# Reshaping a nanobody for a bacterial ParB/Sulfiredoxin domain

The target is a bacterial ParB/Sulfiredoxin domain-containing protein.

Target sequence: MSDPLKPLHSDTSLVKSKLEYFSSLSDGALKASLQPGQKDSLKARPDGTLLDGHHRIAILRSRGVDVDALPREIIAKN

Starting nanobody, numbered sequentially rather than by an antibody scheme: EVQLVESGGGVVQPGGSLRLSCVASRIPPSLFVNAWYRQTPGNQRDWLATIFPSGVRIYADSVKGRFTVSRDNAKNTVYLQMNSLRPEDTALYYCRDAYFSYWGQGTLVTVSS

The two are predicted to dock like this:
Amino acid sequence: MSDPLKPLHSDTSLVKSKLEYFSSLSDGALKASLQPGQKDSLKARPDGTLLDGHHRIAILRSRGVDVDALPREIIAKN
Amino acid sequence: EVQLVESGGGVVQPGGSLRLSCVASRIPPSLFVNAWYRQTPGNQRDWLATIFPSGVRIYADSVKGRFTVSRDNAKNTVYLQMNSLRPEDTALYYCRDAYFSYWGQGTLVTVSS
């Protein structure tokens, strides 16, 4: 798998309403929504820089989930 | 190095209240995503609550309505207010910085008559 996910945003850049919405979901629901092939799958560069999934990853990480082990779509440059 | 120091644990009767504190050092408040956990012997640490620097709070279902997390950024301190305590709340309580993944040493809460 790729490098550990790099936090791109401080919490102050995360949208409060999205944090509230996603925090109402179980870990399983959050993980399922991040699976490759989903519309809003977890997307990162090869070096681990997050491109999509910031809110869900922030929540899962705070709940003790090993987010670096989650499947991701690798997005090369462009 | 980030340091987290928990305090406020003790012995309390069922139905009682306690307030735990977690003082963080060497981490700016804007980066400090605090999470509270607890652990009983032989079990994994259970997530209880998170407070983000923005003030957004999230809770595990098991503690909603009884526990409240809050923060005082001027003191770089996070609090866990525990009300309506039950014997099953007896555990070692940990403060964690989710951003850098540092843990405190834990503070013991015993709920017993």

All structures and effects here are computed, not measured, and real binding may differ.

## Trial 1: Position 54

Does replacing the nanobody's serine 54, in CDR2, with histidine favour binding or disfavour it? Neither, the prediction suggests. Serine only grazes the target's Lys16 and Leu19, while histidine rests against Thr12 and Lys16 and hydrogen-bonds to the Leu14 backbone. The nanobody's Tyr99 also gains a bond to target Asp11. These additions bring no clear benefit, so the starting design remains the baseline.

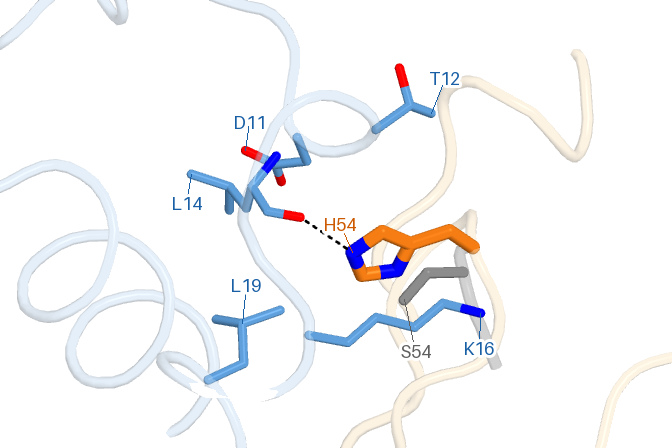
Serine 54 to histidine near target Thr12, Leu14 and Lys16, with the old side chain gray, the new one orange and target residues blue. Dashes in these pictures mark polar contacts in a single prediction; the text follows the consensus of the predictions, so the two can differ.

## Trial 2: Positions 31, 52 and 98

Is the effect of leucine 31 to tryptophan, phenylalanine 52 to threonine and alanine 98 to proline positive, negative or null? Strongly negative for predicted affinity, with no reliable binding arrangement. In the baseline, Leu31 in CDR1 meets target Ser10, Ala98 in CDR3 meets Ser62, and Phe52 in CDR2 covers Leu19, Ala58 and Ile59. Uncovering that hydrophobic patch could be costly, but three simultaneous replacements leave the cause open.

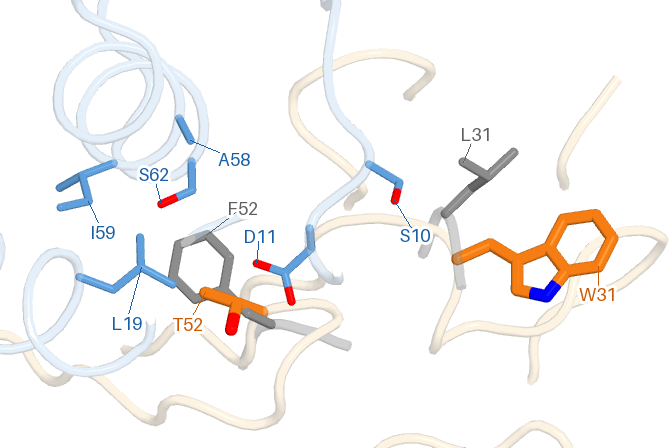
Phenylalanine 52 to threonine and leucine 31 to tryptophan, overlaid on the baseline pose near target Ser10, Leu19 and Ile59.

## Trial 3: Position 54

Does serine 54 to glutamine make binding tighter, looser or the same? Tighter, as modelled. Where serine hardly reached the target, glutamine hydrogen-bonds to the backbones of Asp11, Thr12 and Leu14 and leans on Leu19. Its flexible, neutral amide probably fits this stretch of backbone better than histidine's rigid ring. Although the nanobody's Pro53 loses contact with Asp11, Gln54 joins the baseline.

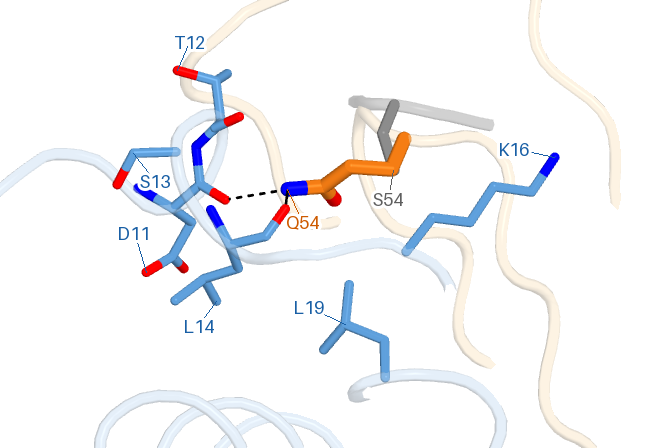
Serine 54 to glutamine beside target Asp11, Thr12, Leu14 and Leu19.

## Trial 4: Positions 52, 53, 54 and 96

How does complex formation respond to phenylalanine 52 to asparagine, proline 53 to leucine, glutamine 54 to glutamate and arginine 96 to histidine? It is predicted to be heavily disfavoured, leaving the nanobody's placement uncertain. The replacements disturb Phe52's hydrophobic patch, Pro53's contact with target Thr12, Gln54's backbone bonds and the bond from Arg96, in CDR3, to the target's Arg61 backbone. Glutamate lacks glutamine's hydrogen bond donor, though any of the four could be responsible.

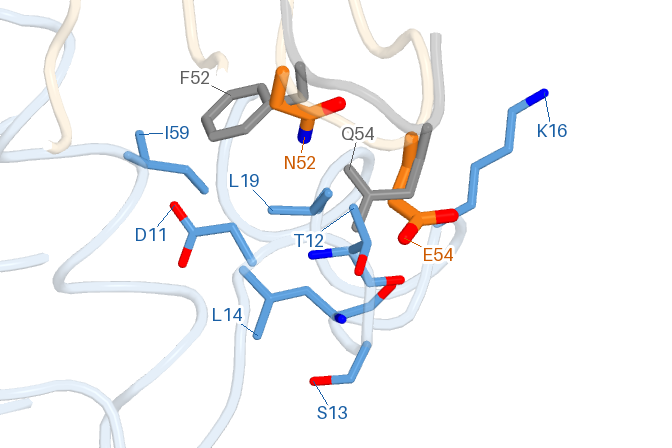
Glutamine 54 to glutamate and phenylalanine 52 to asparagine, overlaid on the baseline pose near target Asp11, Leu14 and Ile59.

## Trial 5: Positions 31, 50, 56 and 99

What do leucine 31 to glutamate, threonine 50 to phenylalanine, valine 56 to threonine and tyrosine 99 to phenylalanine do to the complex? They are expected to weaken it greatly, and no convincing structure emerges. In CDR2, Thr50 normally hydrogen-bonds to target Ser62, which phenylalanine's side chain cannot do, and Val56 lies against the helix at Lys16, Leu19 and Glu20. Leu31 brushes Ser10 and Tyr99 meets Pro7. The individual effects cannot be separated here.

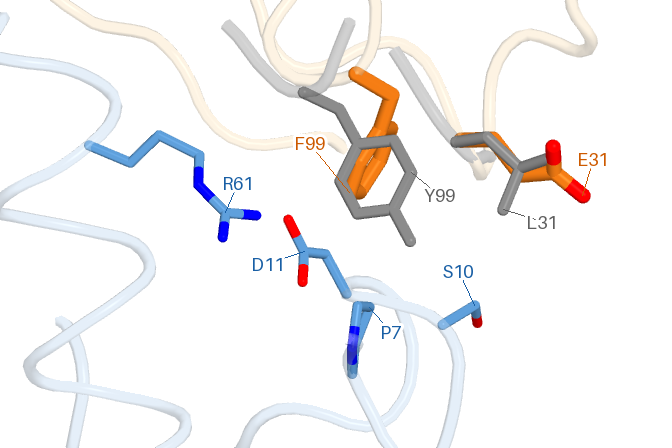
Tyrosine 99 to phenylalanine and leucine 31 to glutamate, overlaid on the baseline pose near target Pro7, Ser10 and Asp11.

## Trial 6: Position 99

How would tyrosine 99 to leucine, in CDR3, change the interaction? It likely wouldn't, according to the prediction. Leucine keeps tyrosine's contact with Pro7 in a target loop, and its backbone adds a hydrogen bond to Arg61. An aromatic ring seems unnecessary here, but the baseline stays as it is.

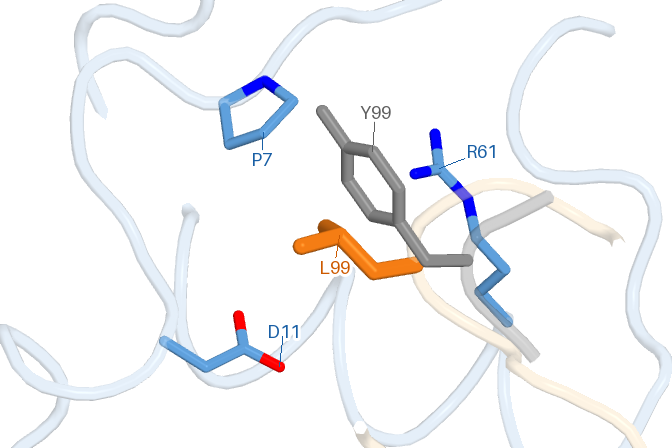
Tyrosine 99 to leucine near target Pro7, Asp11 and Arg61.

## Trial 7: Position 99

Does tyrosine 99 to phenylalanine favour binding or disfavour it? Neither, it seems from the model. The ring still meets target Pro7 and now also touches Ser10 and Asp11, without earning a place in the baseline. Tyrosine's hydroxyl appears dispensable, which points suspicion in trial 5 toward the other replacements.

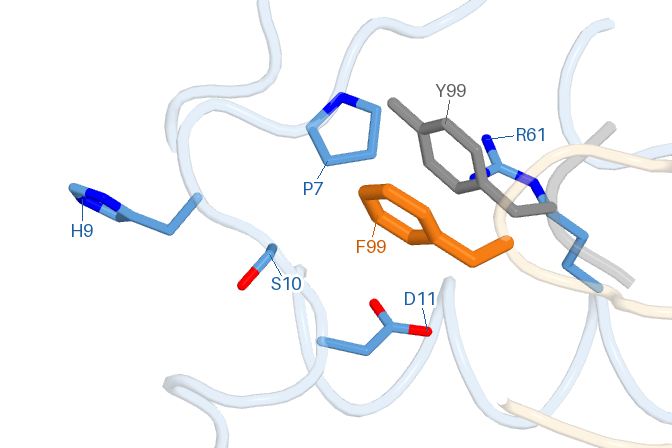
Tyrosine 99 to phenylalanine near target Pro7, Ser10 and Asp11.

## Trial 8: Position 99

Is the effect of tyrosine 99 to threonine on affinity positive, negative or null? Positive, by prediction, and Thr99 enters the baseline. Threonine only skims target Pro7 and Arg61, so the contacts do not explain the gain. A small polar residue may simply fit this spot more easily than tyrosine, leucine or phenylalanine.

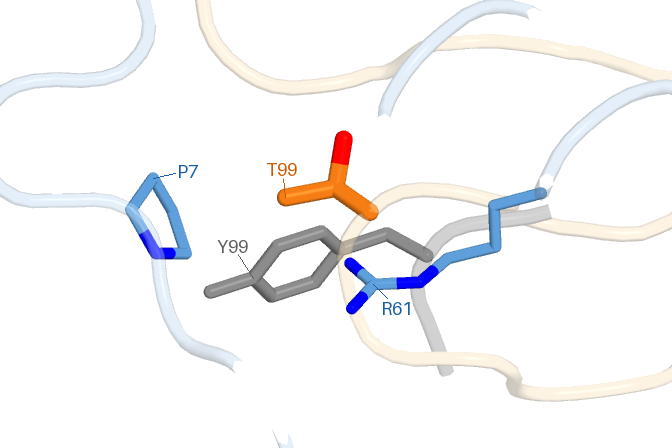
Tyrosine 99 to threonine near target Pro7 and Arg61.

## Trial 9: Position 96

Does arginine 96 to leucine give tighter, looser or unchanged binding? Tighter is the computed verdict, and Leu96 is carried forward. Arginine's bond to the target's Arg61 backbone disappears, and leucine makes no lasting contact. Elsewhere, the nanobody's Val33 settles against Asp11, and Pro53 against Asp11 and Thr12. The benefit may therefore come indirectly, from a small shift in how the loops sit.

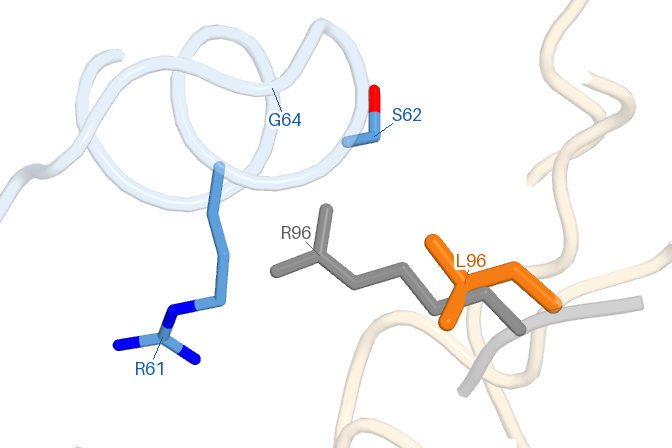
Arginine 96 to leucine near target Arg61, Ser62 and Gly64.

## Trial 10: Position 54

What happens to complex formation with glutamine 54 to aspartate? It is predicted to be strongly disfavoured, with no dependable placement on the target. Glutamine was bonding to the Asp11, Thr12 and Leu14 backbones and nestling among Leu14, Lys16 and Leu19. Aspartate is shorter, cannot donate those side-chain hydrogen bonds and brings negative charge near Asp11. Since even little serine is tolerated here, charge is a likelier problem than length alone.

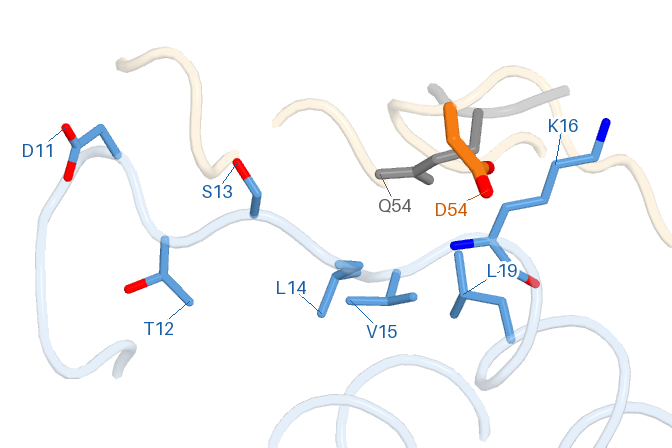
Glutamine 54 to aspartate near target Asp11, Thr12, Leu14 and Lys16.

## Trial 11: Positions 30, 50 and 98

What do serine 30 to glycine, threonine 50 to aspartate and alanine 98 to glycine do to the strength of the complex? They weaken it sharply in the prediction, which finds no trustworthy arrangement. Ser30 in CDR1 only grazed target Thr12, but Thr50 and Ala98 both sat against Ser62. A partly buried charge there could hurt, as could the flexibility of two glycines.

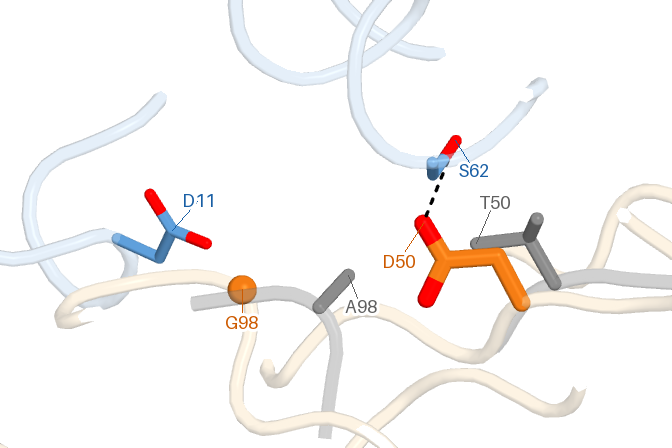
Alanine 98 to glycine and threonine 50 to aspartate near target Asp11 and Ser62.

## Trial 12: Position 50

How would threonine 50 to glutamate change the interaction? It would weaken it severely, the model suggests, leaving the binding mode unresolved. Threonine both touches and hydrogen-bonds to Ser62 on a target helix, and a longer, charged side chain probably cannot fit there. The unsuccessful variants with phenylalanine and aspartate are also consistent with a need for something small and neutral.

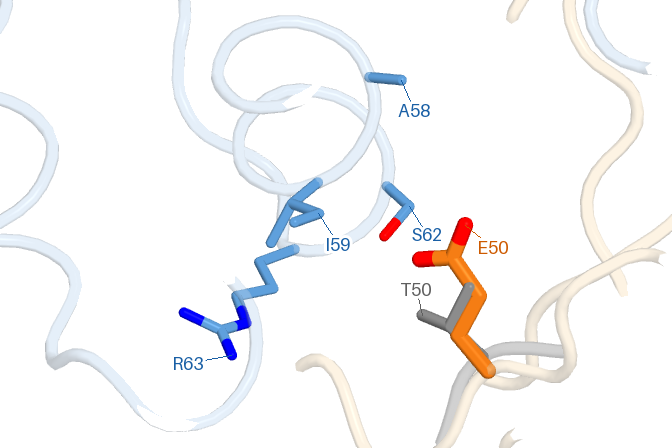
Threonine 50 to glutamate, overlaid on the baseline pose near target Ile59, Ser62 and Arg63.

## Trial 13: Positions 30, 32, 52 and 56

Do serine 30 to threonine, phenylalanine 32 to methionine, phenylalanine 52 to aspartate and valine 56 to lysine favour binding or disfavour it? They are predicted to disfavour it greatly, and no credible complex forms. The two CDR1 residues had only glancing contacts, with target Thr12 and Asp11. Phe52 and Val56 both covered Leu19, so charging that hydrophobic surface is a plausible cause, though not an isolated one.

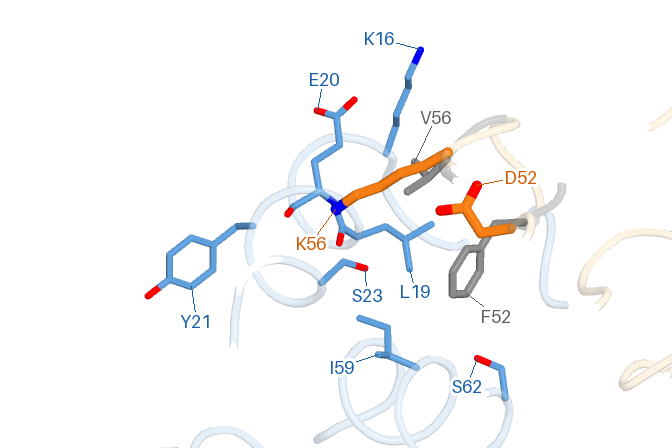
Phenylalanine 52 to aspartate and valine 56 to lysine, overlaid on the baseline pose near target Lys16, Leu19, Glu20 and Ile59.

## Trial 14: Positions 32, 33, 58 and 98

Is the effect of phenylalanine 32 to arginine, valine 33 to isoleucine, isoleucine 58 to asparagine and alanine 98 to threonine positive, negative or null? Positive for predicted affinity, and all four join the baseline.

In CDR2, Asn58 trades isoleucine's faint contacts for hydrogen bonds to the target's Ser23 backbone and Arg63, polar partners that suit an amide. Ile33 keeps valine's packing and backbone bond with Asp11, which Arg32, like phenylalanine, merely brushes. Thr98 exchanges contact with Ser62 for light touches on Asp11 and Arg61. Meanwhile, Phe52 loses target Ala58, and Thr99 loses a bond it had acquired to Asp11. Asn58 is an appealing explanation, but the credit belongs to the group.

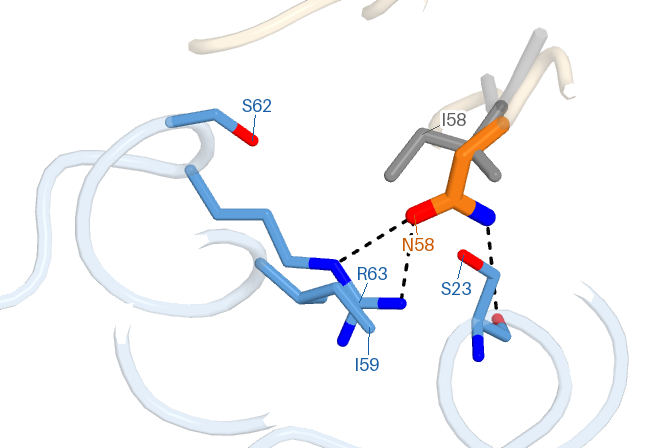
Isoleucine 58 to asparagine near target Ser23, Ile59, Ser62 and Arg63.

## Trial 15: Position 52

Does phenylalanine 52 to valine make binding tighter, looser or the same? Much looser in the prediction, with no well-defined complex. Phenylalanine spans the target's Leu19 and Ile59, and valine, though hydrophobic, is probably too short to bridge them. A need for nonpolar bulk would also fit the variants carrying threonine, asparagine and aspartate here.

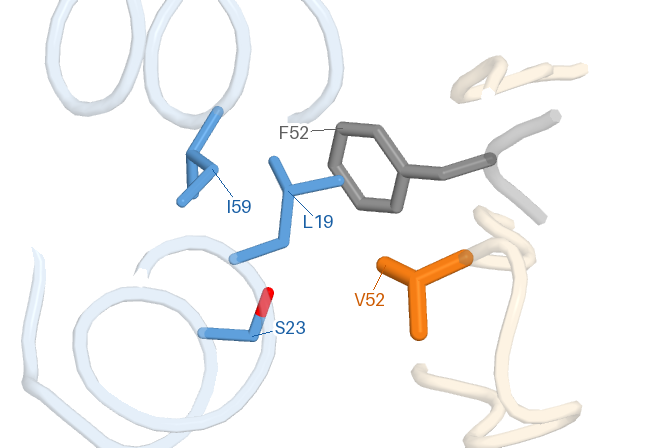
Phenylalanine 52 to valine near target Leu19, Ser23 and Ile59.

## Trial 16: Positions 29, 57 and 96

How do proline 29 to valine, arginine 57 to leucine and leucine 96 to arginine affect complex formation? It is predicted to be favoured, and all three are kept. Positions 29 in CDR1 and 57 in CDR2 make no persistent target contact before or after, while Arg96 recovers its bond to the Arg61 backbone.

Elsewhere, Leu31 settles on target Thr12, Thr99 regains its Asp11 bond, and Asn58 swaps its packing and backbone bond at Ser23 for a side-chain bond. Since removing Arg96 helped in trial 9, either its value depends on its surroundings or the other replacements supply the gain.

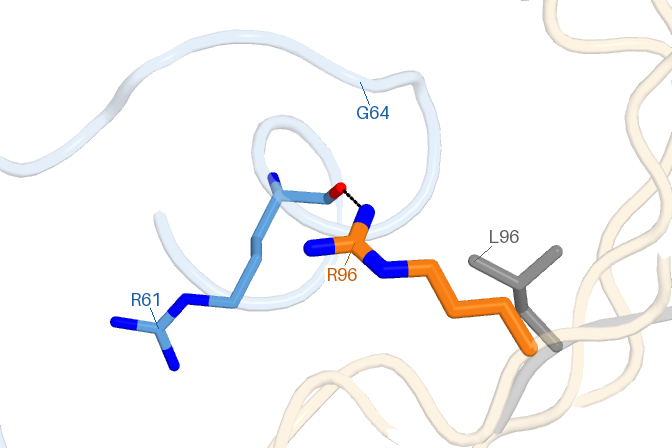
Leucine 96 to arginine near target Arg61 and Gly64.

## Trial 17: Position 33

What does isoleucine 33 to proline do to the strength of the complex? It weakens it, as computed, so Ile33 stays. Proline still touches target Asp11 but loses the backbone hydrogen bond that both valine and isoleucine make, presumably because it has no backbone NH. Added contacts from Phe52 to target Ala58 and from Asn58 to Ser23 do not compensate.

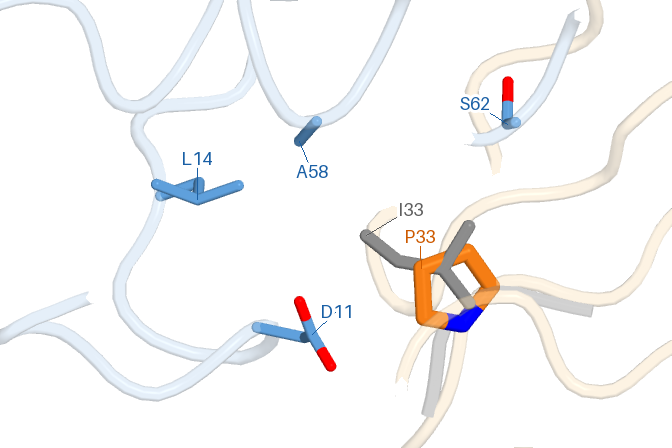
Isoleucine 33 to proline near target Asp11, Leu14 and Ser62.

## What this target wants

The best design comes from trial 16, with a confidently modelled interface and far better predicted binding than the start. It carries Val29, Arg32, Ile33, Gln54, Leu57, Asn58, Thr98 and Thr99, with the original Arg96 restored.

Final sequence: EVQLVESGGGVVQPGGSLRLSCVASRIPVSLRINAWYRQTPGNQRDWLATIFPQGVLNYADSVKGRFTVSRDNAKNTVYLQMNSLRPEDTALYYCRDTTFSYWGQGTLVTVSS

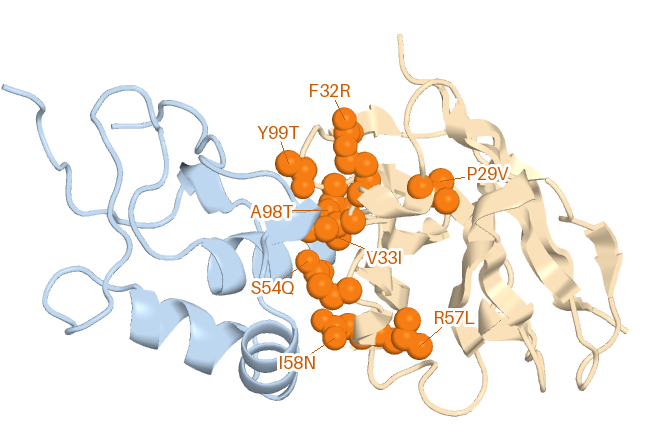
The final complex, with the target pale blue, the nanobody pale orange and side chains that differ from the start as orange spheres.

The predictions favour an interface built around CDR2: a large hydrophobic ring at 52 over target Leu19 and Ile59, a neutral amide at 54 for the Asp11, Thr12 and Leu14 backbones, and small, uncharged threonine at 50 against Ser62. Position 33 does best with a backbone free to bond to Asp11, and 99 with threonine rather than a bulkier residue.

Support is less direct for Val56 against the Leu19 helix and Asn58 beside Ser23, both changed only in groups, while position 96 can be arginine or leucine depending on context. The framework's Tyr37 and Trp47 hold the target from Ser62 to Gly64 but are never varied. Above all, the predictions argue against acidic residues at 50 or 54, small side chains at 52 and proline at 33.